Antibody Fv variants against the Pescadillo BRCT domain

The starting design is an antibody Fv modelled against a loop-rich face of the BRCT domain of the Leishmania major Pescadillo homolog. All structures and binding effects here are computed; none comes from an experiment.

Target: KVRELFRGLTFFISREVPAKHFALVINACGGRVATDYVPSNITHVVVDRPALPPGMKKHDQLEYVQPQYIFDCLNARLVLPVTGYRI

Starting design: VH: QVQLVQSGAEVKKPGSSVKVSCKASGYTFTDYSISWVRQAPGQGLEYLGIIEPDDGDTNYNEKFKGRVTITADKSTSTAYMELSSLRSEDTAVYYCARRGDGGPPVFNPLGVWGQGTMVTVSS VL: DVVMTQSPLSLPVTLGQPASISCRSSQSLEDSNYPSFLYWFQQRPGQSPRRLIYKISNLDSGVPDRFSGSGSGTDFTLKISRVEAEDVGVYYCMQKRGFTFTFGQGTKLEIK

The predicted pose of the binder on its target:
């Protein structure tokens, strides 16, 4: 079901991404949206830049993806491989 | 073909230190964390800690903090685990492990394992 | 700290019969502010551990479909629908919270 598409996933939305729209979609699909960048509490980071924001330490235990990833997963009704969506 | 190849067995005296190596091949070393897990004879698995090789950032099991040091050498694609102040109860097989592929990293811990290194601590 | 408790610790089974291994966590894996997931590993005699199941119920590649995982909250189960000789070994549950892993004590599966 699409309502559980993101069950168990927690997204942090970087400041440059339109957070309200993406947060609504993520929540409607069963995902959570973190308010702070605490890597141990997150599964995915949504970034709309060629590089991570200053002061954001990258962790290889997290996925760093473009915002398009979220809508493409929804359209496919599947959590897609992140190849081609990584920043 | 992803591989983690560990150094050979060691025999150590109490109070000394041991350093086990884990050489990675078949992938980009700095893109994957390396975890260390041990297993005493006839006993279960016990997590020691993890390193992110790109910048050397580590997290340790609190039980071993102060005695365990995990490092990585990017030039040789090798991770190391050093355990100090050895006791007989540190006798164990020590494993390095990397996450698996095929999904979000958060879901794929400990998917690829080294062959293990027996460390024997005896007087 | 989350403690993972397995039962039974020793499980003798007749070939062809089902086996069931229980894993209980001291805290709910659903009530954390952390992403917490449950995994199952198999260790055959003389070998390194091998992951069988990730995220409670998903089989790893190459794992026979006679293995299944289920559970929620604090109670989790690994089942083998029909035990075969190559299933002999020790089975561990593990939870991952943030960057920390916690294993159960292990369940030794033996053929009677």
């Amino acid at each position: 079901k699409v309502r559980e598409l993101f069950r168990g996933l927690t997204f942090f939305i970087s400041r440059e991404v339109p957070a309200k729209h993406f947060a609504l979609v993520i929540n409607a699909c069963g995902g959570r949206v973190a308010t702070d960048y605490v890597p141990s509490n997150i599964t995915h980071v949504v970034v709309d830049r060629p590089a991570l924001p200053p002061g954001m330490k990258k962790h290889d235990q997290l996925e760093y993806v473009q915002p398009q990833y979220i809508f493409d997963c929804l359209n496919a009704r599947l959590v897609l491989p992140v190849t081609g969506y990584r920043i | 073909q992803v591989q983690l190849v560990q150094s050979g067995a060691e025999v150590k005296k109490p109070g000394s230190s041991v350093k086990v190596s884990c050489k990675a091949s078949g992938y980009t070393f700095t893109d994957y964390s390396i975890s260390w897990v041990r297993q005493a004879p006839g006993q279960g698995l016990e997590y020691l800690g993890i390193i992110e090789p790109d910048d050397g950032d580590t997290n340790y099991n609190e039980k071993f903090k102060g005695r365990v040091t995990i490092t990585a050498d990017k030039s040789t694609s090798t991770a190391y685990m050093e355990l100090s102040s050895l006791r007989s109860e540190d006798t164990a097989v020590y494993y390095c492990a990397r996450r698996g592929d095929g999904g979000p990293p958060v879901f794929n811990p400990l998917g690829v394992w080294g062959q293990g290194t027996m460390v024997t601590v005896s007087s | 700290d989350v403690v993972m408790t397995q039962s039974p610790l020793s499980l003798p089974v007749t070939l062809g019969q089902p086996a069931s291994i229980s894993c209980r966590s001291s805290q709910s894996l659903e009530d954390s502010n952390y992403p917490s997931f449950l995994y199952w590993f198999q260790q055959r005699p003389g070998q390194s551990p091998r992951r069988l199941i990730y995220k409670i119920s998903n089989l790893d590649s190459g794992v026979p479909d006679r293995f299944s995982g289920s559970g929620s909250g604090t109670d989790f189960t690994l089942k083998i629908s029909r035990v075969e000789a190559e299933d002999v070994g020790v089975y561990y549950c593990m939870q991952k919270r943030g960057f920390t892993f916690t294993f159960g004590q292990g369940t030794k599966l033996e053929i009677k």

Binder residues are marked HC (heavy chain) or LC (light chain), and unmarked residues belong to the target. Numbering is sequential along each chain.

In CDR-H1, HC S33 hydrogen-bonds to D60. In CDR-H2, HC E52, HC D55 and HC D57 form salt bridges with K57. CDR-H3, from HC P104 to HC F107, lies across E63, Q61, T43 and L9. CDR-L1 covers G8 and N41 to T43, while LC F99 in CDR-L3 rests against P39, H59 and Q61. Each step compares one mutation with the parent, the best design so far.

Step 1. HC S33E is predicted to bind worse and is dropped. Serine holds D60 through side-chain and backbone hydrogen bonds, whereas the glutamate variant cannot be placed reliably. A carboxylate beside D60 probably brings repulsion.

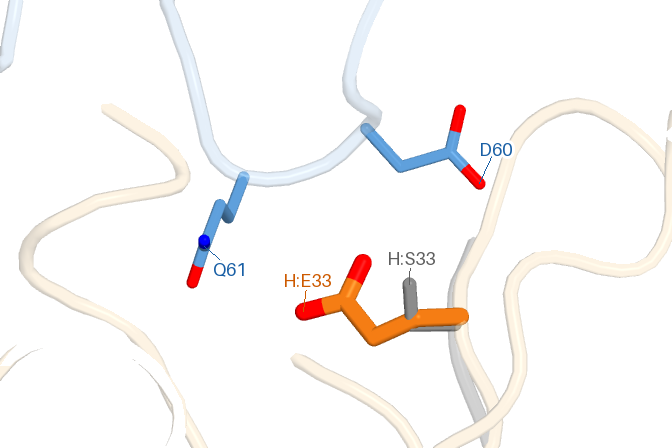
HC S33E beside D60 and Q61, with the old side chain gray, the new one orange and target residues blue. Each close-up shows one of several predicted models, with close polar atoms joined by dashes; the text counts only contacts that most of the models share.

Step 2. With HC E52Y the modelled interface deteriorates sharply, so the parent stays. Glutamate pairs with K57 and hydrogen-bonds to H59, despite lying near acidic D60. The variant has no dependable binding geometry, so lost charge and excess bulk are only possible causes.

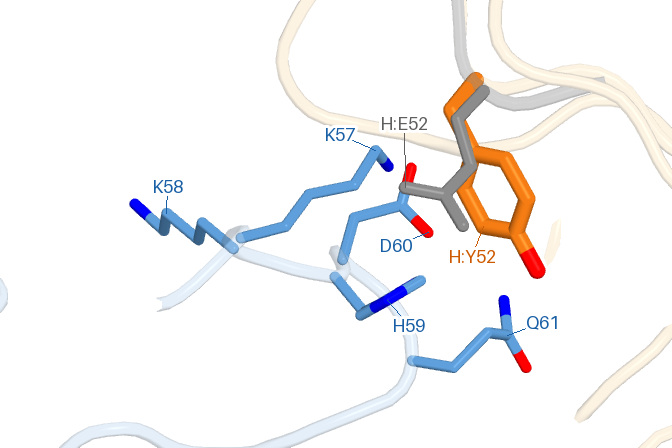
HC E52Y laid onto the parent's pose, with target residues K57 to Q61.

Step 3. LC F37E leaves predicted binding about level and is not kept. The CDR-L1 phenylalanine lies against G8, while glutamate finds no lasting partner. That ring contact appears to contribute little.

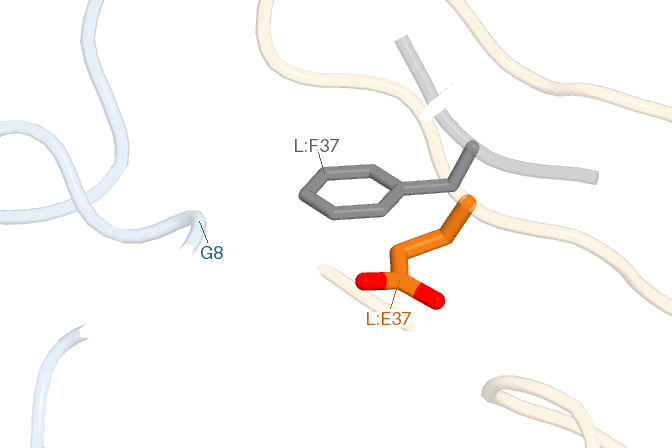
LC F37E next to G8.

Step 4. The modelled interface improves with HC P104S, which joins the parent. Proline only rests against E63; serine keeps that contact and adds a hydrogen bond. Giving the carboxylate a donor plausibly outweighs the accompanying loss of the salt bridge between HC E52 and K57.

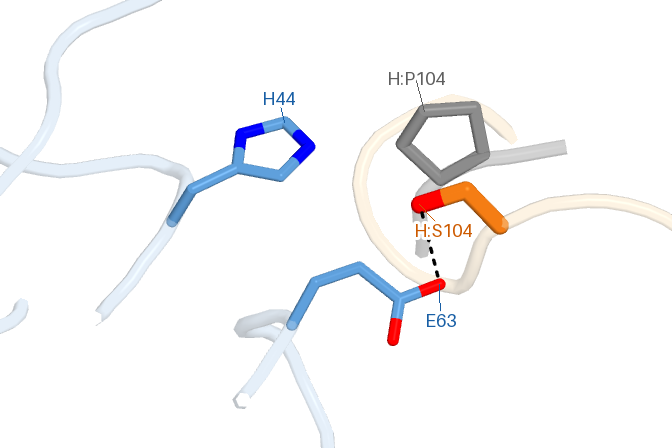
HC P104S with H44 and E63.

Step 5. HC E52V makes the modelled interaction much weaker and is discarded. In this parent, glutamate contacts and hydrogen-bonds to H59 without bridging to K57. Valine, like tyrosine, leaves the complex uncertain. Both results suggest that the size and polarity of glutamate matter beyond that one salt bridge.

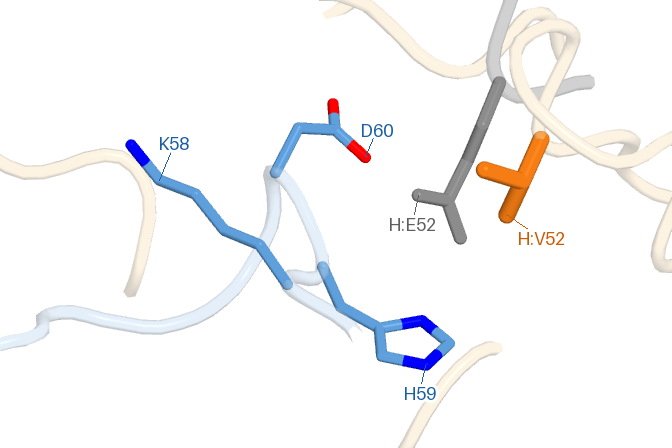
HC E52V near K58, H59 and D60.

Step 6. Predicted binding worsens with HC V106H, and valine stays. Valine nestles against T43, L62 and E63. Histidine keeps only T43 of these and hydrogen-bonds to the Q61 backbone, while HC S104 loses its bond to E63. The new bond seems a poor trade for compact packing.

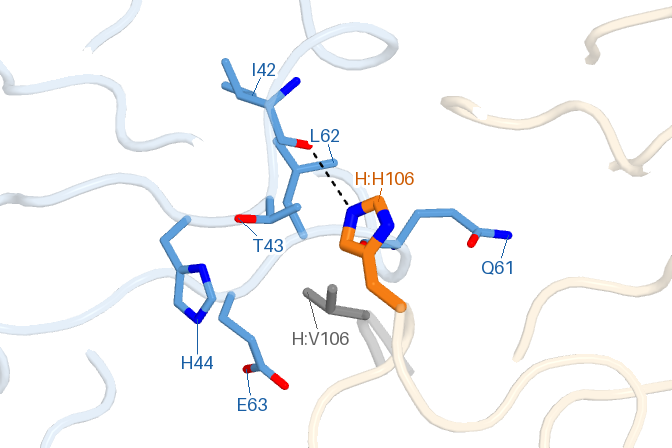
HC V106H among I42 to H44 and Q61 to E63.

Step 7. HC V106N also weakens the modelled interaction and is set aside. Asparagine makes the same T43 contact and Q61 backbone bond as histidine, and HC S104 again releases its bond to E63. LC F37 gains contact with G8 as LC P35 leaves I42. The repeated pattern suggests that this position suits a small, branched, nonpolar side chain.

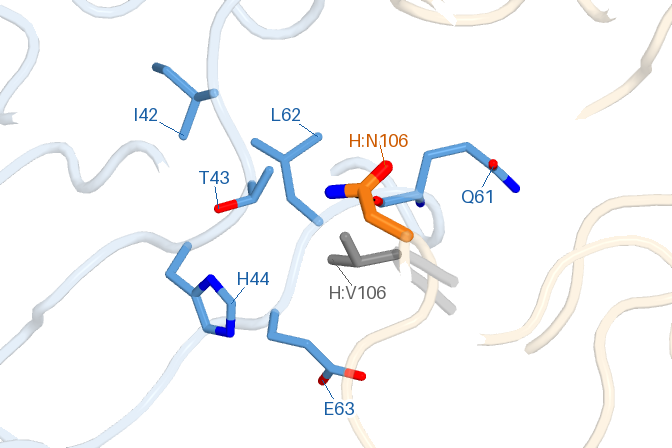
HC V106N among I42 to H44 and Q61 to E63.

Step 8. HC P105A is predicted to bind about as well as the parent, which stands. Proline touches Q61 and E63. Alanine keeps the Q61 contact and, having the amide hydrogen that proline lacks, makes a backbone hydrogen bond to E63. HC E52 regains its K57 salt bridge, but LC S32 loses contact with R32 and LC P35 with I42. Gains and losses may cancel.

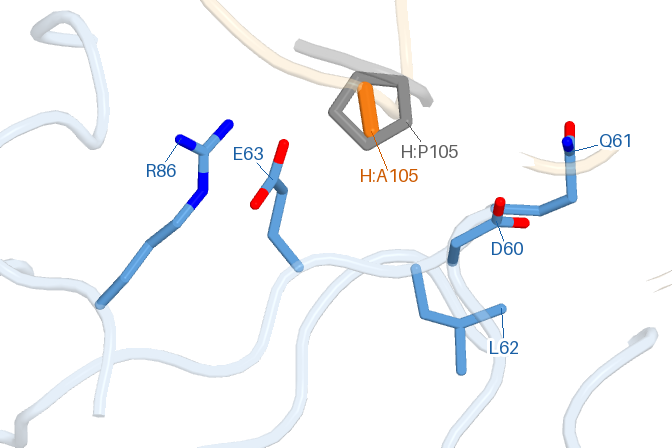
HC P105A with D60 to E63 and R86.

Step 9. HC P105K greatly strengthens the modelled interaction and is carried forward. Lysine gives up Q61 but lies against E63 and bonds to it through the backbone. HC E52 and HC R99 settle against D60, and LC Y34 reaches S40. HC E52 sheds both its H59 hydrogen bond and its close charge opposition with D60, and HC S104 loses its packing against E63. Alanine also makes the backbone bond, so the long, positive side chain or these rearrangements probably supply the gain, despite basic K58 and R86 nearby.

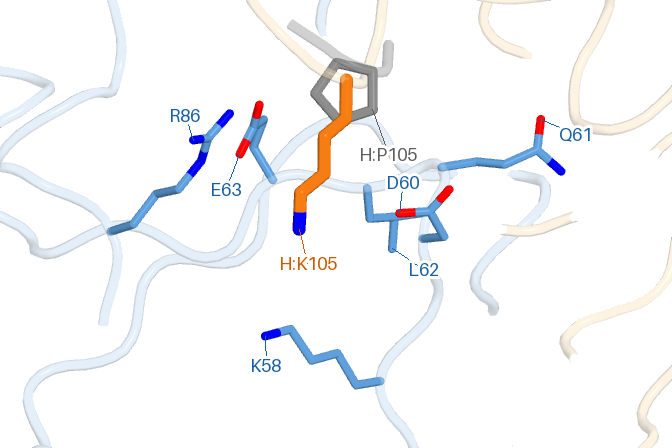
HC P105K with K58, D60 to E63 and R86.

Step 10. The modelled interface deteriorates with LC P35G, so proline is retained. Its ring fits against N41, I42 and T43, whereas glycine only grazes G8 and T43. LC Y34 also loses S40, and LC F37 loses T43. Proline likely provides both contact surface and a loop shape that positions its neighbours.

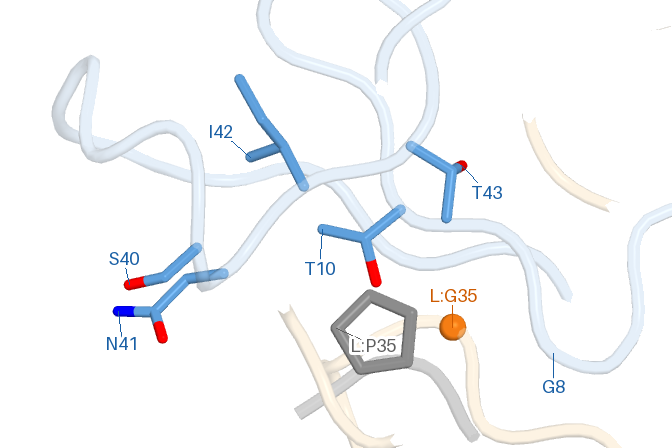
LC P35G beside G8, T10 and S40 to T43.

Step 11. LC Y34V is predicted to bind better, and this variant becomes the parent. Tyrosine leans on S40 and N41, while valine merely brushes those residues and R32. The contacts do not explain the gain.

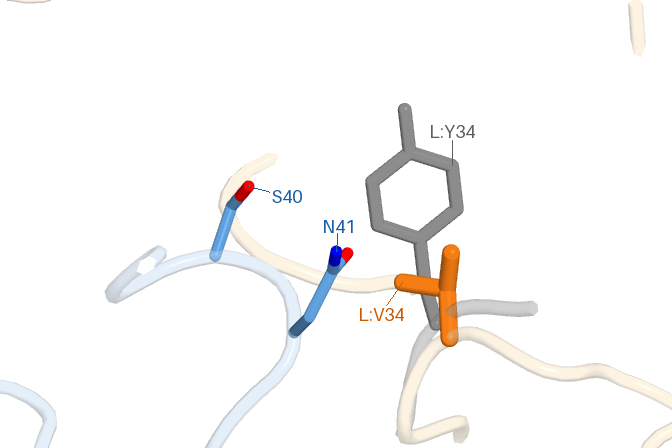
LC Y34V facing S40 and N41.

Step 12. Restoring proline with HC K105P weakens the modelled interaction, and lysine remains. Proline recovers Q61 but forfeits the backbone bond to E63. HC E52 trades a bond to the D60 backbone for a close approach of like charges, HC R99 stops packing against D60, and LC K96 loses its Q61 bond. A new bond from HC R99 to the D60 backbone and contact between HC D55 and K57 apparently do not compensate.

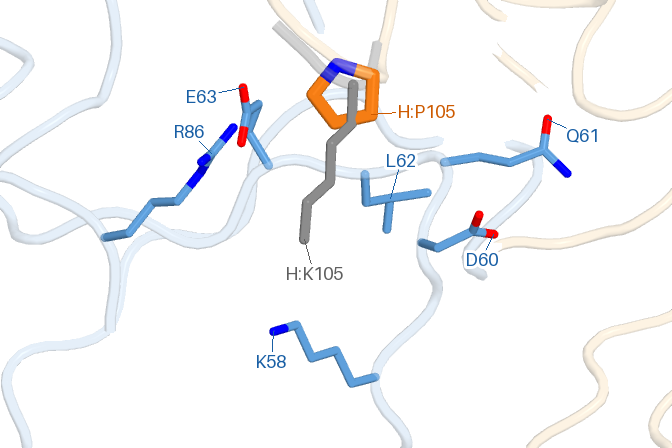
HC K105P with K58, D60 to E63 and R86.

Step 13. HC K105R makes little difference to predicted binding, leaving the parent in place. Arginine keeps the backbone bond and contact with E63, stays near K58 and R86, and now touches R86. Either long, basic side chain appears to serve.

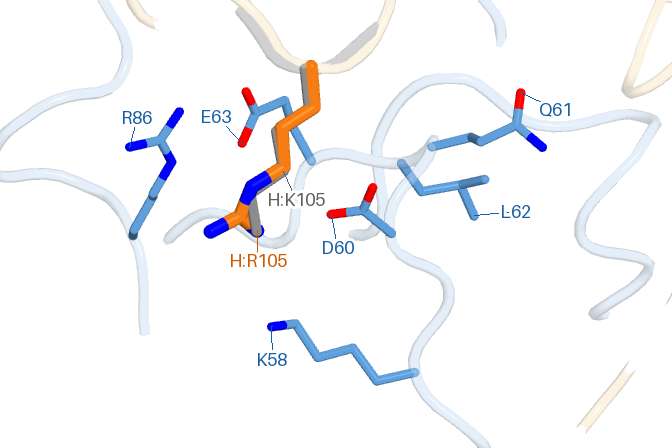
HC K105R with K58, D60 to E63 and R86.

Step 14. The modelled interaction holds roughly steady with HC S33H, which is not adopted. Histidine preserves both hydrogen bonds to D60 and shifts its packing from D60 to Q61. HC D57 loses its contact and salt bridge with K57, and LC K96 its bond to Q61. Set beside glutamate, this suggests that a larger residue is tolerated if it can donate a hydrogen bond to D60.

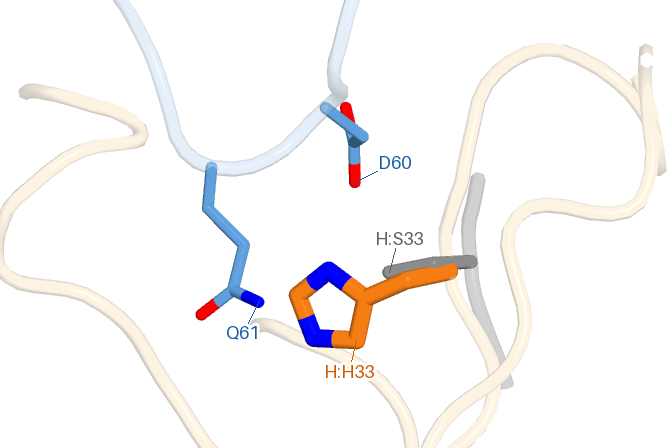
HC S33H beside D60 and Q61.

Step 15. LC P35N is predicted to bind worse and is dropped. Asparagine hydrogen-bonds to T10 and the N41 backbone and still touches T43, but lacks proline's packing against N41 and I42. As with glycine, losing the ring's shape and rigidity is the likely cost.

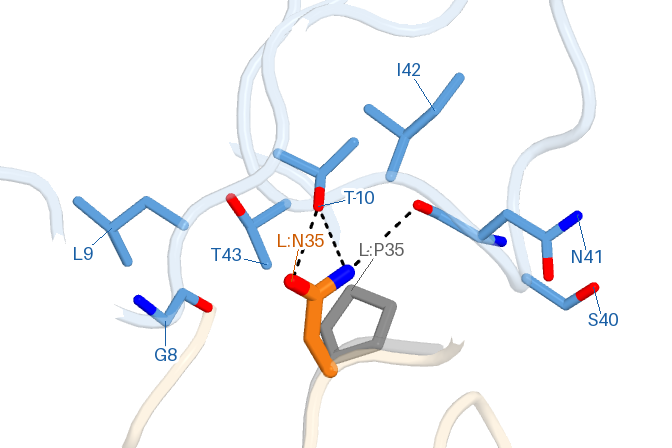
LC P35N beside G8 to T10 and S40 to T43.

The top-ranked variant is the parent from step 11, carrying HC P104S, HC P105K and LC Y34V. It is predicted to bind far better than the start, and its interface is modelled with confidence.

Final design: VH: QVQLVQSGAEVKKPGSSVKVSCKASGYTFTDYSISWVRQAPGQGLEYLGIIEPDDGDTNYNEKFKGRVTITADKSTSTAYMELSSLRSEDTAVYYCARRGDGGSKVFNPLGVWGQGTMVTVSS VL: DVVMTQSPLSLPVTLGQPASISCRSSQSLEDSNVPSFLYWFQQRPGQSPRRLIYKISNLDSGVPDRFSGSGSGTDFTLKISRVEAEDVGVYYCMQKRGFTFTFGQGTKLEIK

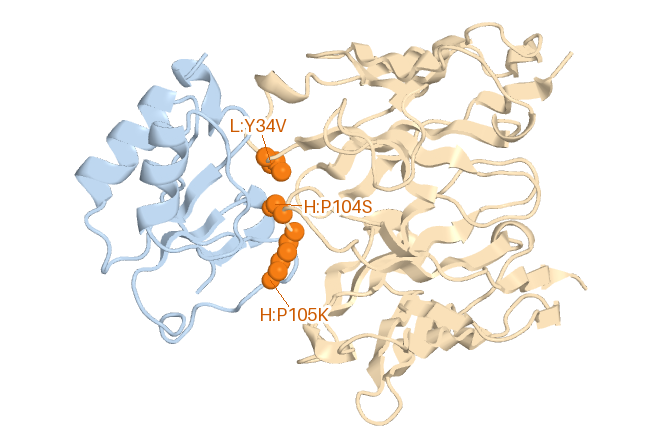
The final complex, with the target pale blue, the binder pale orange and the side chains from HC P104S, HC P105K and LC Y34V as orange spheres.

The predictions favor a binder built around the target stretch from K57 to E63. At E63, they prefer a small hydrogen-bond donor at HC 104 and lysine or arginine at HC 105. Around H59 and D60, they favor serine or histidine at HC 33 and glutamate at HC 52. Salt bridges from HC R99 to D60 and from HC D55 and HC D57 to K57, along with the broad contacts of LC F99, complete this region, though those positions are untested.

Near T43, the models favor compact nonpolar residues: valine at HC 106 and proline at LC 35. Valine outranks tyrosine at LC 34, and LC 37 tolerates glutamate in the starting design. The predictions argue against an acid at HC 33, tyrosine or valine at HC 52, proline at HC 104 or HC 105, glycine at LC 35, and trading snug packing for new hydrogen bonds at HC 106 or LC 35.